Reshaping a minibinder for a mycobacterial oxidoreductase

The starting design is an 88-residue minibinder that lays its third and fourth helices against a pyridine nucleotide-disulfide oxidoreductase from Mycobacteriaceae, represented here by what may be a single domain. Every structure is a model, and every gain, loss or lack of change described is estimated by computation rather than measured.

Target sequence: MISADDVRGLLRSDEKDAVLVVIEGRAEVIGAGKLASADYRGALEVVSRDDLVRRIGESPSEREVDEQAAQLDTAVSELGG

Starting binder sequence: MSIEELLIRILESLSEASGSSEPRRYIRRVRRGASDESIVRIYRRIVEFFLSARLGGELSRRDRRRIQNMIRILISMVREFIRRERRQ

This is the structural model for those sequences.
């Protein structure tokens, strides 16, 4: 569900307030402003770019990205998300 | 049990398990009668707080499982809540 590509996409997003969400069984990077829209009302907010950067830095290694993706995927899957 | 009651229970559990008073700030808002928009925002804050605390190693295995089970129920209730909202 959540892949290393999703984590990289979050880190590299052009959105000012980028967040990684899960909606309808898929992961997506959006600007936080879209969370107010009808299309995303049911989305599960997984992590913001700012929080991810605080945890692993702006330029994490490939290993660090893979580890974050696996941890997030497991945690979200256990919520049924 | 209502969505508001479950929100409060999860917020209390998160505060106790993590040692943070941050979740308790939302309890007052729920008790005053949260709007539909506030319910969705508080739900998102709960999930985000839980994921952050879990990945940060801040929760015991017992607390993680207990809170996780309540959040699974909350997710189901919020999905139904949003579904009903769209019909109105």
């Amino acid at each position: 569900m959540i892949s290393a590509d999703d984590v990289r996409g979050l880190l590299r997003s052009d959105e000012k307030d980028a967040v990684l969400v899960v909606i309808e069984g898929r992961a997506e990077v959006i600007g936080a402003g879209k969370l107010a829209s009808a299309d995303y009302r049911g989305a599960l907010e997984v992590v913001s770019r700012d929080d991810l950067v605080r945890r692993i830095g702006e330029s994490p290694s490939e290993r660090e990205v893979d580890e974050q993706a696996a941890q997030l995927d497991t945690a979200v899957s256990e919520l049924g998300g | 049990m209502s969505i508001e009651e479950l929100l409060i229970r999860i917020l209390e559990s998160l505060s106790e398990a993590s040692g943070s008073s941050e979740p308790r700030r939302y309890i007052r808002r729920v008790r005053r009668g949260a709007s539909d928009e506030s319910i969705v925002r508080i739900y998102r804050r709960i999930v985000e707080f839980f994921l952050s605390a879990r990945l940060g190693g801040e929760l015991s295995r017992r607390d993680r499982r207990r809170i996780q089970n309540m959040i699974r129920i909350l997710i189901s209730m919020v999905r139904e809540f949003i579904r009903r909202e769209r019909r109105q």

The middle of the interface is hydrophobic. Binder Y43, V47, F50, L51, I71 and I75 cover a patch formed by target L44 and V46, on a strand, and A75 and L79, on a helix. Binder L55 extends this toward target R55, Q71 and L72. At one edge, binder E37 and E85 form salt bridges with R41 in a target loop, while binder R44 hydrogen-bonds to the nearby backbone. At another, binder R54 and R64 pair with target E78. Each round mutates the incumbent, the best design so far, and is judged against it.

1. E37Q+I75E sharply reduces predicted binding, and the starting design remains the incumbent. The model cannot place this variant reliably, so only the old contacts offer clues. Binder E37, on helix 3, gives up the charge that pairs with target R41. On helix 4, a carboxylate replaces the isoleucine covering target L44 and L79. Burying charge against leucines is probably costly, but either mutation could contribute.

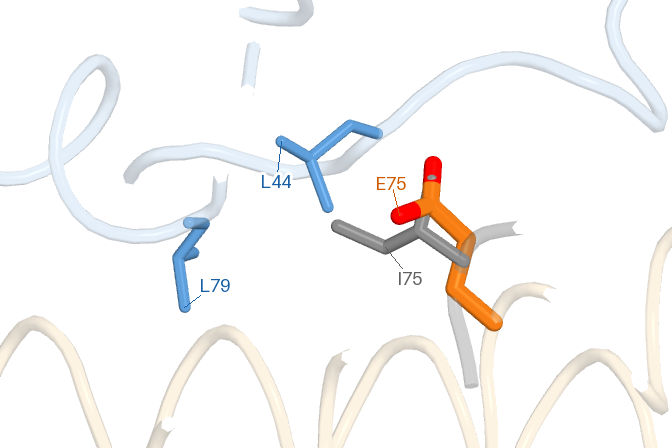
Binder mutation I75E beside target L44 and L79, with the old side chain gray, the new one orange and target residues blue, as in all the close-ups. The close-ups each come from a single predicted structure, whose polar contacts are dashed; only those that persist from model to model count as bonds in the text.

2. E48A+R54K leaves predicted binding essentially unchanged and is not kept. Alanine removes a binder acid from the vicinity of target E45 and D51, while still touching E45. Lysine preserves the contact with target A75 and the salt bridge to E78, though binder R64 loses its own bridge to that glutamate. Both changes may be tolerated, or a small benefit may cancel a small cost.

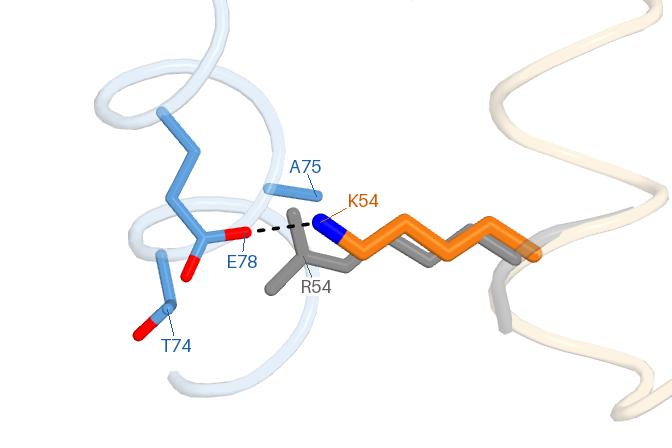
Binder mutation R54K with target T74, A75 and E78.

3. With R44E+I71M, predicted binding is greatly reduced, and the pair is dropped. No dependable complex emerges. In the incumbent, binder R44 hydrogen-bonds to the backbone of target L35, Y40 and R41. Arginine is a good donor to backbone carbonyls, a role glutamate cannot fill. Methionine keeps binder position 71 hydrophobic, as its neighbour, target L79, would seem to require. The charge reversal is thus the likelier cause, though it is not isolated.

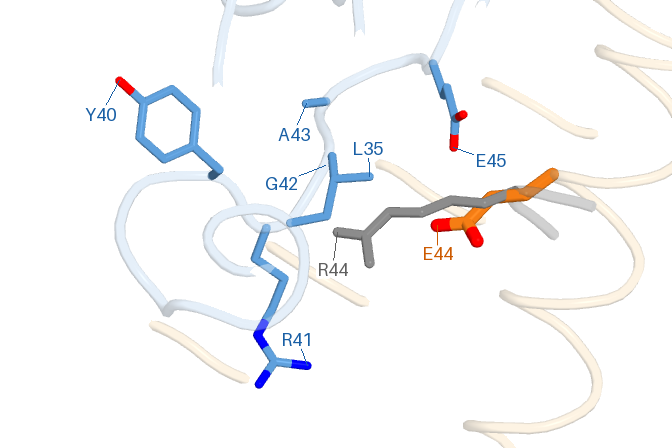
Binder mutation R44E with target L35, Y40, R41, G42, A43 and E45.

4. L51K+R64F also brings a large reduction in predicted binding and is discarded. The binder's position becomes uncertain. Its L51 normally sits between target V46 and A75, where a lysine would probably struggle to keep its charge solvated. Phenylalanine at binder position 64 meanwhile cannot maintain the salt bridge to target E78.

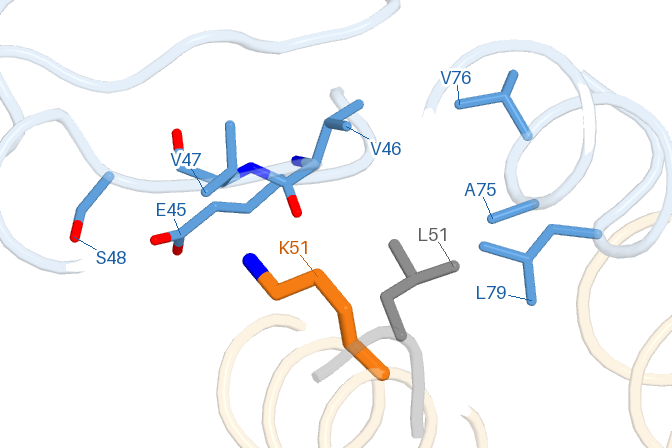
Binder mutation L51K with target E45, V46, V47, S48, A75, V76 and L79.

5. For V47I+L55A, predicted binding is much reduced, so the incumbent stays. Binder I47 meets target L44 just as valine does. Alanine at binder position 55, however, only grazes target R55, whereas leucine lies against R55, Q71 and L72. Binder R86 also loses a hydrogen bond to the backbone of target A38. The missing leucine bulk is the most plausible explanation.

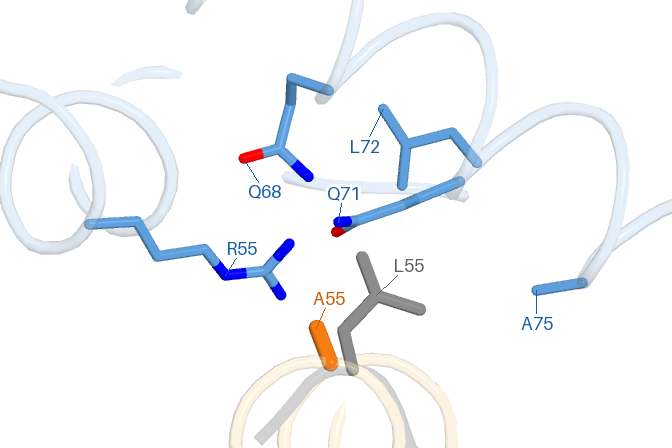
Binder mutation L55A with target R55, Q68, Q71, L72 and A75.

6. I71Y+I75Q reduces predicted binding by a wide margin and is set aside. The tyrosine still reaches target L79, but the glutamine leaves L79 and scarcely meets L44. The surrounding interface shifts: binder V47 and F50 gain contacts, while binder R54, L55 and R72 lose theirs with target A75, L72 and L79, respectively. A polar residue at 75, a bulkier one at 71, or both appear to spoil the fit.

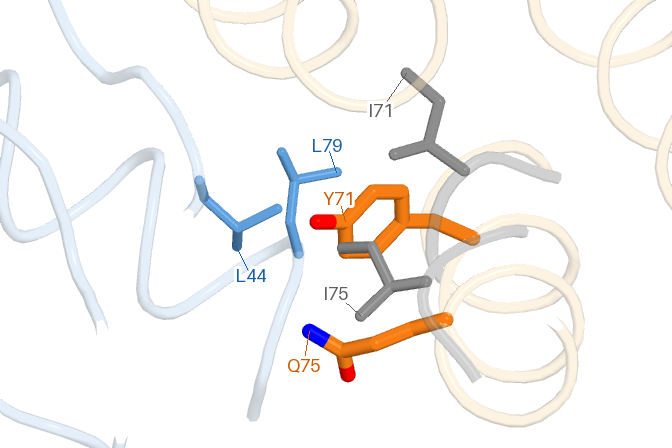
Binder mutations I75Q and I71Y with target L44 and L79.

7. S52A+R79H gives reduced predicted binding and is not retained. Both positions are peripheral. Binder residue 52 brushes target R55 before and after, and histidine at binder position 79 loses the arginine's faint contact with target G80 and G81. Elsewhere, binder I75 comes away from target L44 and binder R86 from A38, while binder R44 gains a hydrogen bond to the backbone of target A43. The local contacts do little to explain the decline.

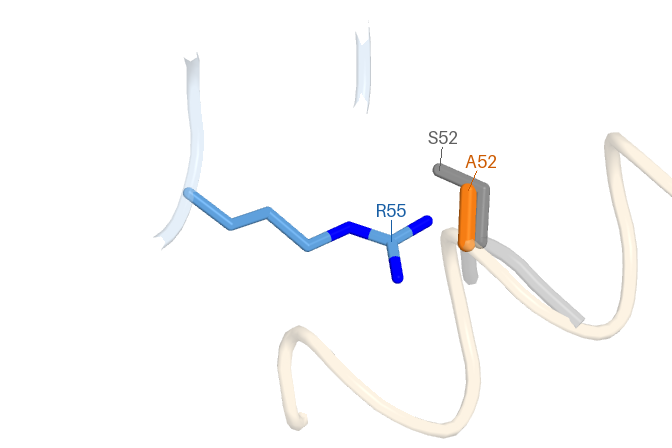
Binder mutation S52A with target R55.

8. Under E37D+L51R, predicted binding is strongly reduced, and the starting design holds its place. There is no trustworthy arrangement to inspect. Aspartate retains the charge at binder position 37 but has less reach toward target R41. Arginine introduces charge between target V46 and A75, as lysine does in round 4. Together the rounds suggest that binder position 51 should stay hydrophobic, although each includes another mutation.

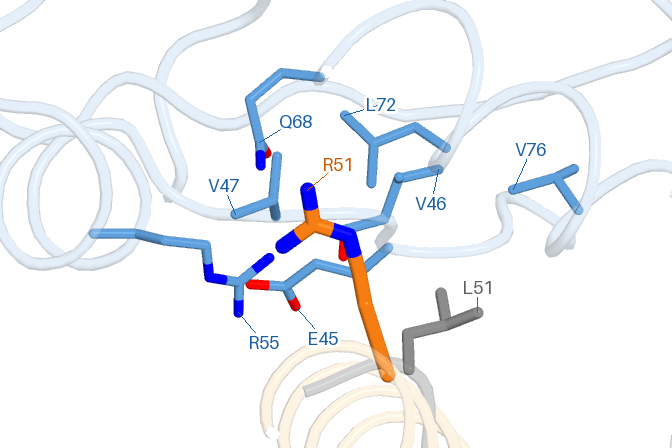
Binder mutation L51R, with the variant laid onto the earlier design's pose, beside target E45, V46, V47, R55, Q68, L72 and V76.

9. R54M+R72F cuts predicted binding severely and goes no further. The modelled docking is unreliable. Both binder arginines address target E78 in the incumbent, R54 through a salt bridge and R72 through a hydrogen bond to its backbone. Hydrophobic replacements might still cover target A75 and L79, but can supply neither polar interaction. Given the lysine in round 2, charge may matter more at binder position 54 than arginine itself.

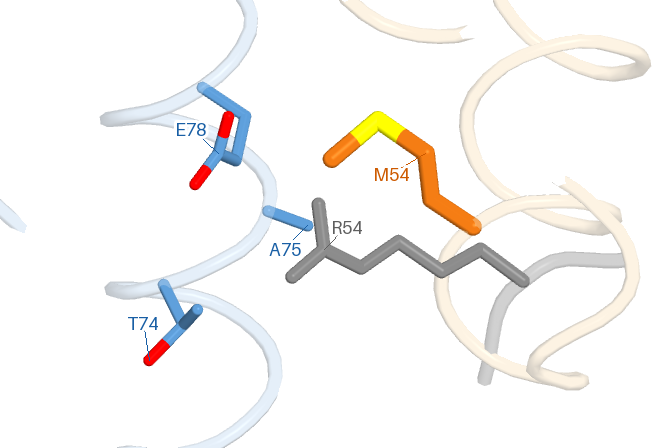
Binder mutation R54M with target T74, A75 and E78.

10. V40Y greatly improves predicted binding and becomes the incumbent. On binder helix 3, valine hardly reaches target R41, whereas tyrosine rests against it. An aromatic ring suits arginine's long stem and flat, charged head. Binder Y43 now contacts target G42 and hydrogen-bonds to its backbone, and binder R44 exchanges its hydrogen bonds to target Y40 and R41 for a salt bridge with E45. The gain belongs to this lone mutation, probably through both direct contact and a reseating against the loop.

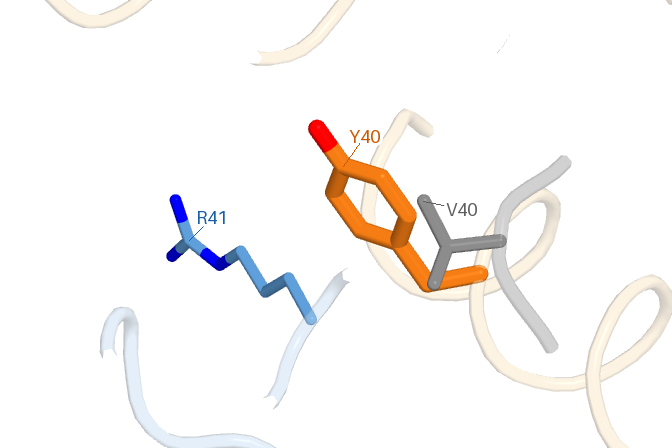
Binder mutation V40Y with target R41.

11. Adding G56D+E85A improves predicted binding, and both mutations are carried forward. Binder G56 has no lasting contact, but aspartate there forms salt bridges with target R54 and R55, a basic patch well suited to an acid. Binder S52 gains a hydrogen bond to target D51. In exchange, binder position 85 gives up its bridge to target R41, and binder R44 its bridge to E45. The aspartate is the likely benefit, though the alanine's share is unknown.

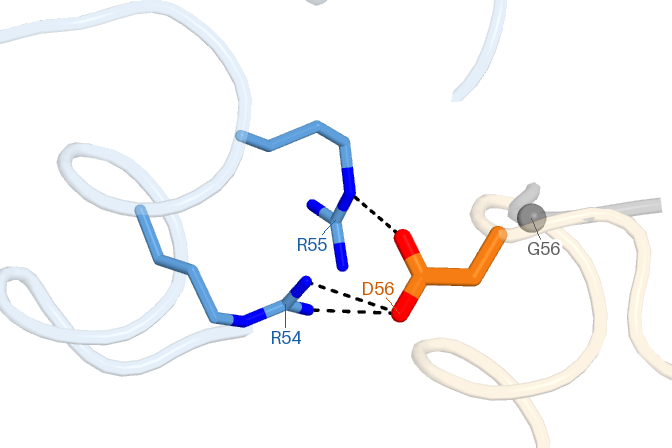
Binder mutation G56D with target R54 and R55.

12. S52D+Q68H leaves predicted binding far lower, and the round 11 design stays. The complex cannot be modelled with confidence. Binder S52 hydrogen-bonds to target D51 in the incumbent, so aspartate may replace attraction with repulsion. Histidine could also disturb the contact between binder Q68 and target E78.

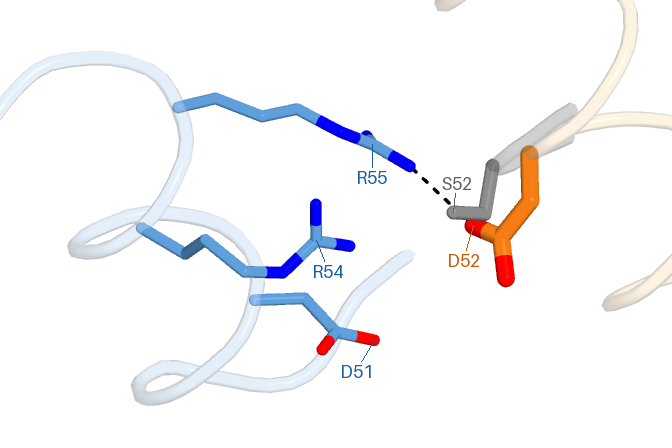
Binder mutation S52D with target D51, R54 and R55.

13. With Y40E+I75E, predicted binding falls steeply, and neither mutation is kept. Again the binder finds no convincing placement. It loses the ring against target R41 and, as in round 1, acquires an acid facing target L44 and L79. The repetition strengthens the suspicion that this patch tolerates charge poorly.

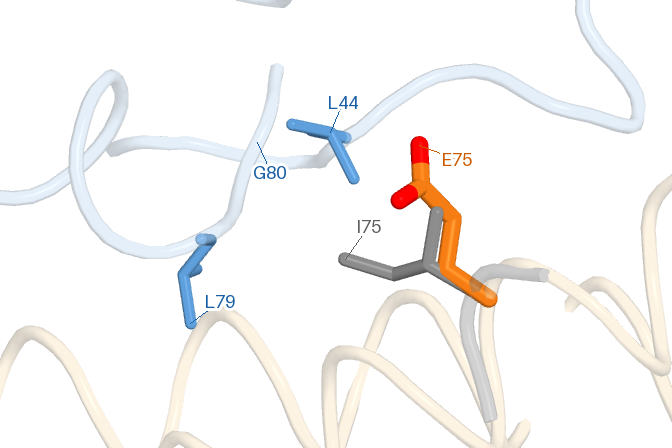
Binder mutation I75E, with the variant laid onto the earlier design's pose, beside target L44, L79 and G80.

14. D56Y+R72I heavily reduces predicted binding, leaving the incumbent in place. The variant's geometry is too uncertain to read. Tyrosine removes the binder's negative charge beside target R54 and R55, and isoleucine cannot reproduce binder R72's hydrogen bond to the E78 backbone. That arginine is also replaced in round 9, which hints at its value without proving it.

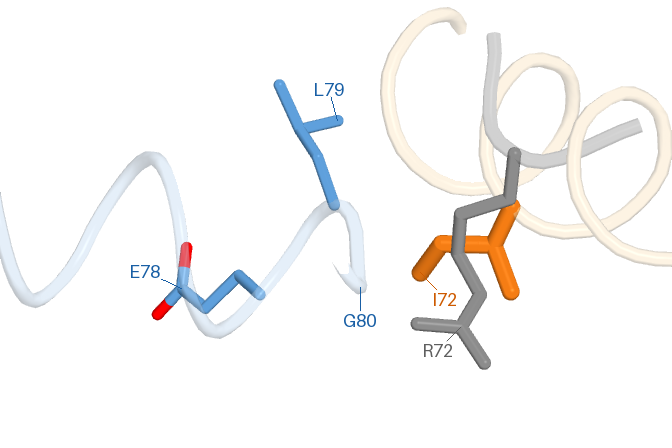
Binder mutation R72I with target E78, L79 and G80.

15. Q68I reduces predicted binding and is not adopted. Isoleucine touches target E78 as glutamine does, but contacts change over on binder helix 3. There L51 leaves target L79, S52 loses its hydrogen bond to target D51, and E48 loses one to target S48 while approaching the like-charged D51. A branched, nonpolar side chain may suit this acidic edge poorly and nudge the binder out of position.

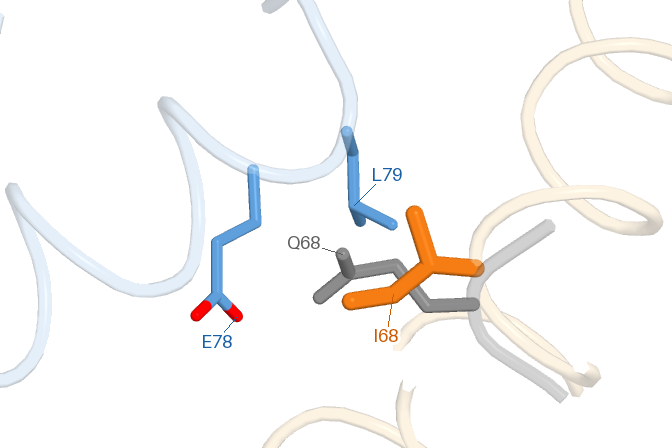
Binder mutation Q68I with target E78 and L79.

16. For Y40E+D56M, predicted binding is substantially reduced, and the pair is dropped. Binder E40 does form a salt bridge with target R41, but binder E37 loses its own, and binder Y43 moves from target G42 to L44. Methionine lies against target R55 without replacing the aspartate's salt bridges. Trading one acid partner of R41 for another apparently fails to cover these losses. This variant can still be placed, pointing to I75E as the more disruptive change in round 13.

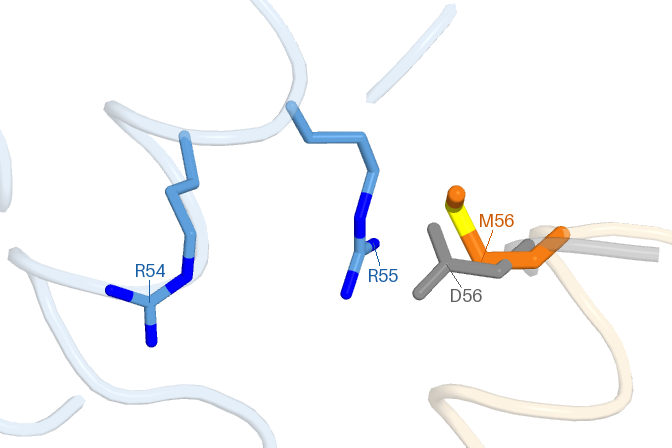
Binder mutation D56M with target R54 and R55.

17. E48F+Q68K improves predicted binding, and both mutations join the incumbent. Binder E48 hydrogen-bonds to the target strand but holds its charge close to E45. Phenylalanine instead lies across target E45, V47 and S48. Since removing the charge brings no net gain in round 2, the added surface may be what helps. Binder K68 keeps the contact with target E78, and its charge could contribute, although no salt bridge appears. Binder R44 regains its hydrogen bond to target R41, while binder S52 and R64 lose their links to target D51 and E78.

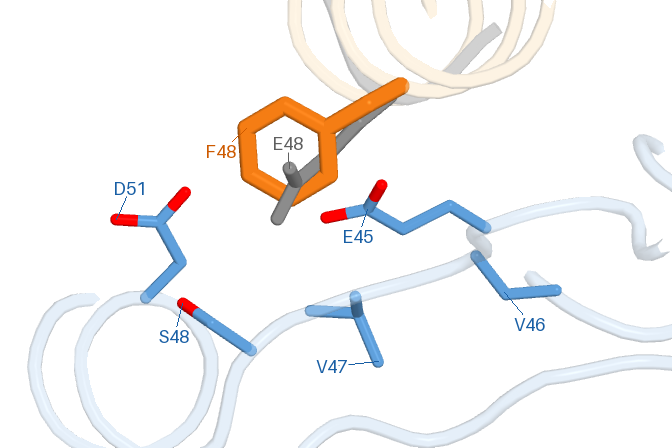
Binder mutation E48F with target E45, V46, V47, S48 and D51.

The best design overall is that of round 17, V40Y+E48F+G56D+Q68K+E85A. Its interface is confidently modelled, and its predicted binding is greatly improved over the start.

Final binder sequence: MSIEELLIRILESLSEASGSSEPRRYIRRVRRGASDESIYRIYRRIVFFFLSARLDGELSRRDRRRIKNMIRILISMVREFIRRARRQ

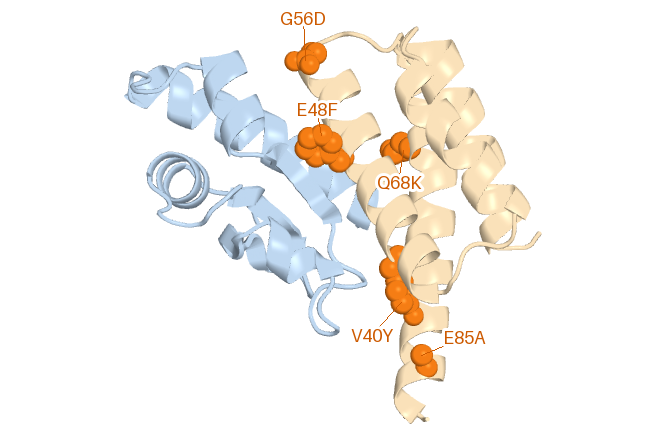
The whole final complex, with the target pale blue, the binder pale orange and side chains that differ from the start as orange spheres.

The predictions favor a hydrophobic centre, with binder V47, F50, L51, L55, I71 and I75 covering target L44, V46, L72, A75 and L79. Around it, the clearest preference is tyrosine at binder position 40 against target R41, accompanied by binder E37 and the hydrogen bonding of binder Y43 and R44. Paired mutations also support an acid at binder position 56 for target R54 and R55, and an aromatic at 48 over the strand. Near target E78, the favored binder has a positive charge at 54, arginine at 72 and a long polar or basic side chain at 68. The changes to avoid, mostly inferred from pairs, are charge at binder position 51, polarity at 75, a small residue at 55, acids at 40, 44 or 52, and hydrophobic replacements for the residues facing target E78.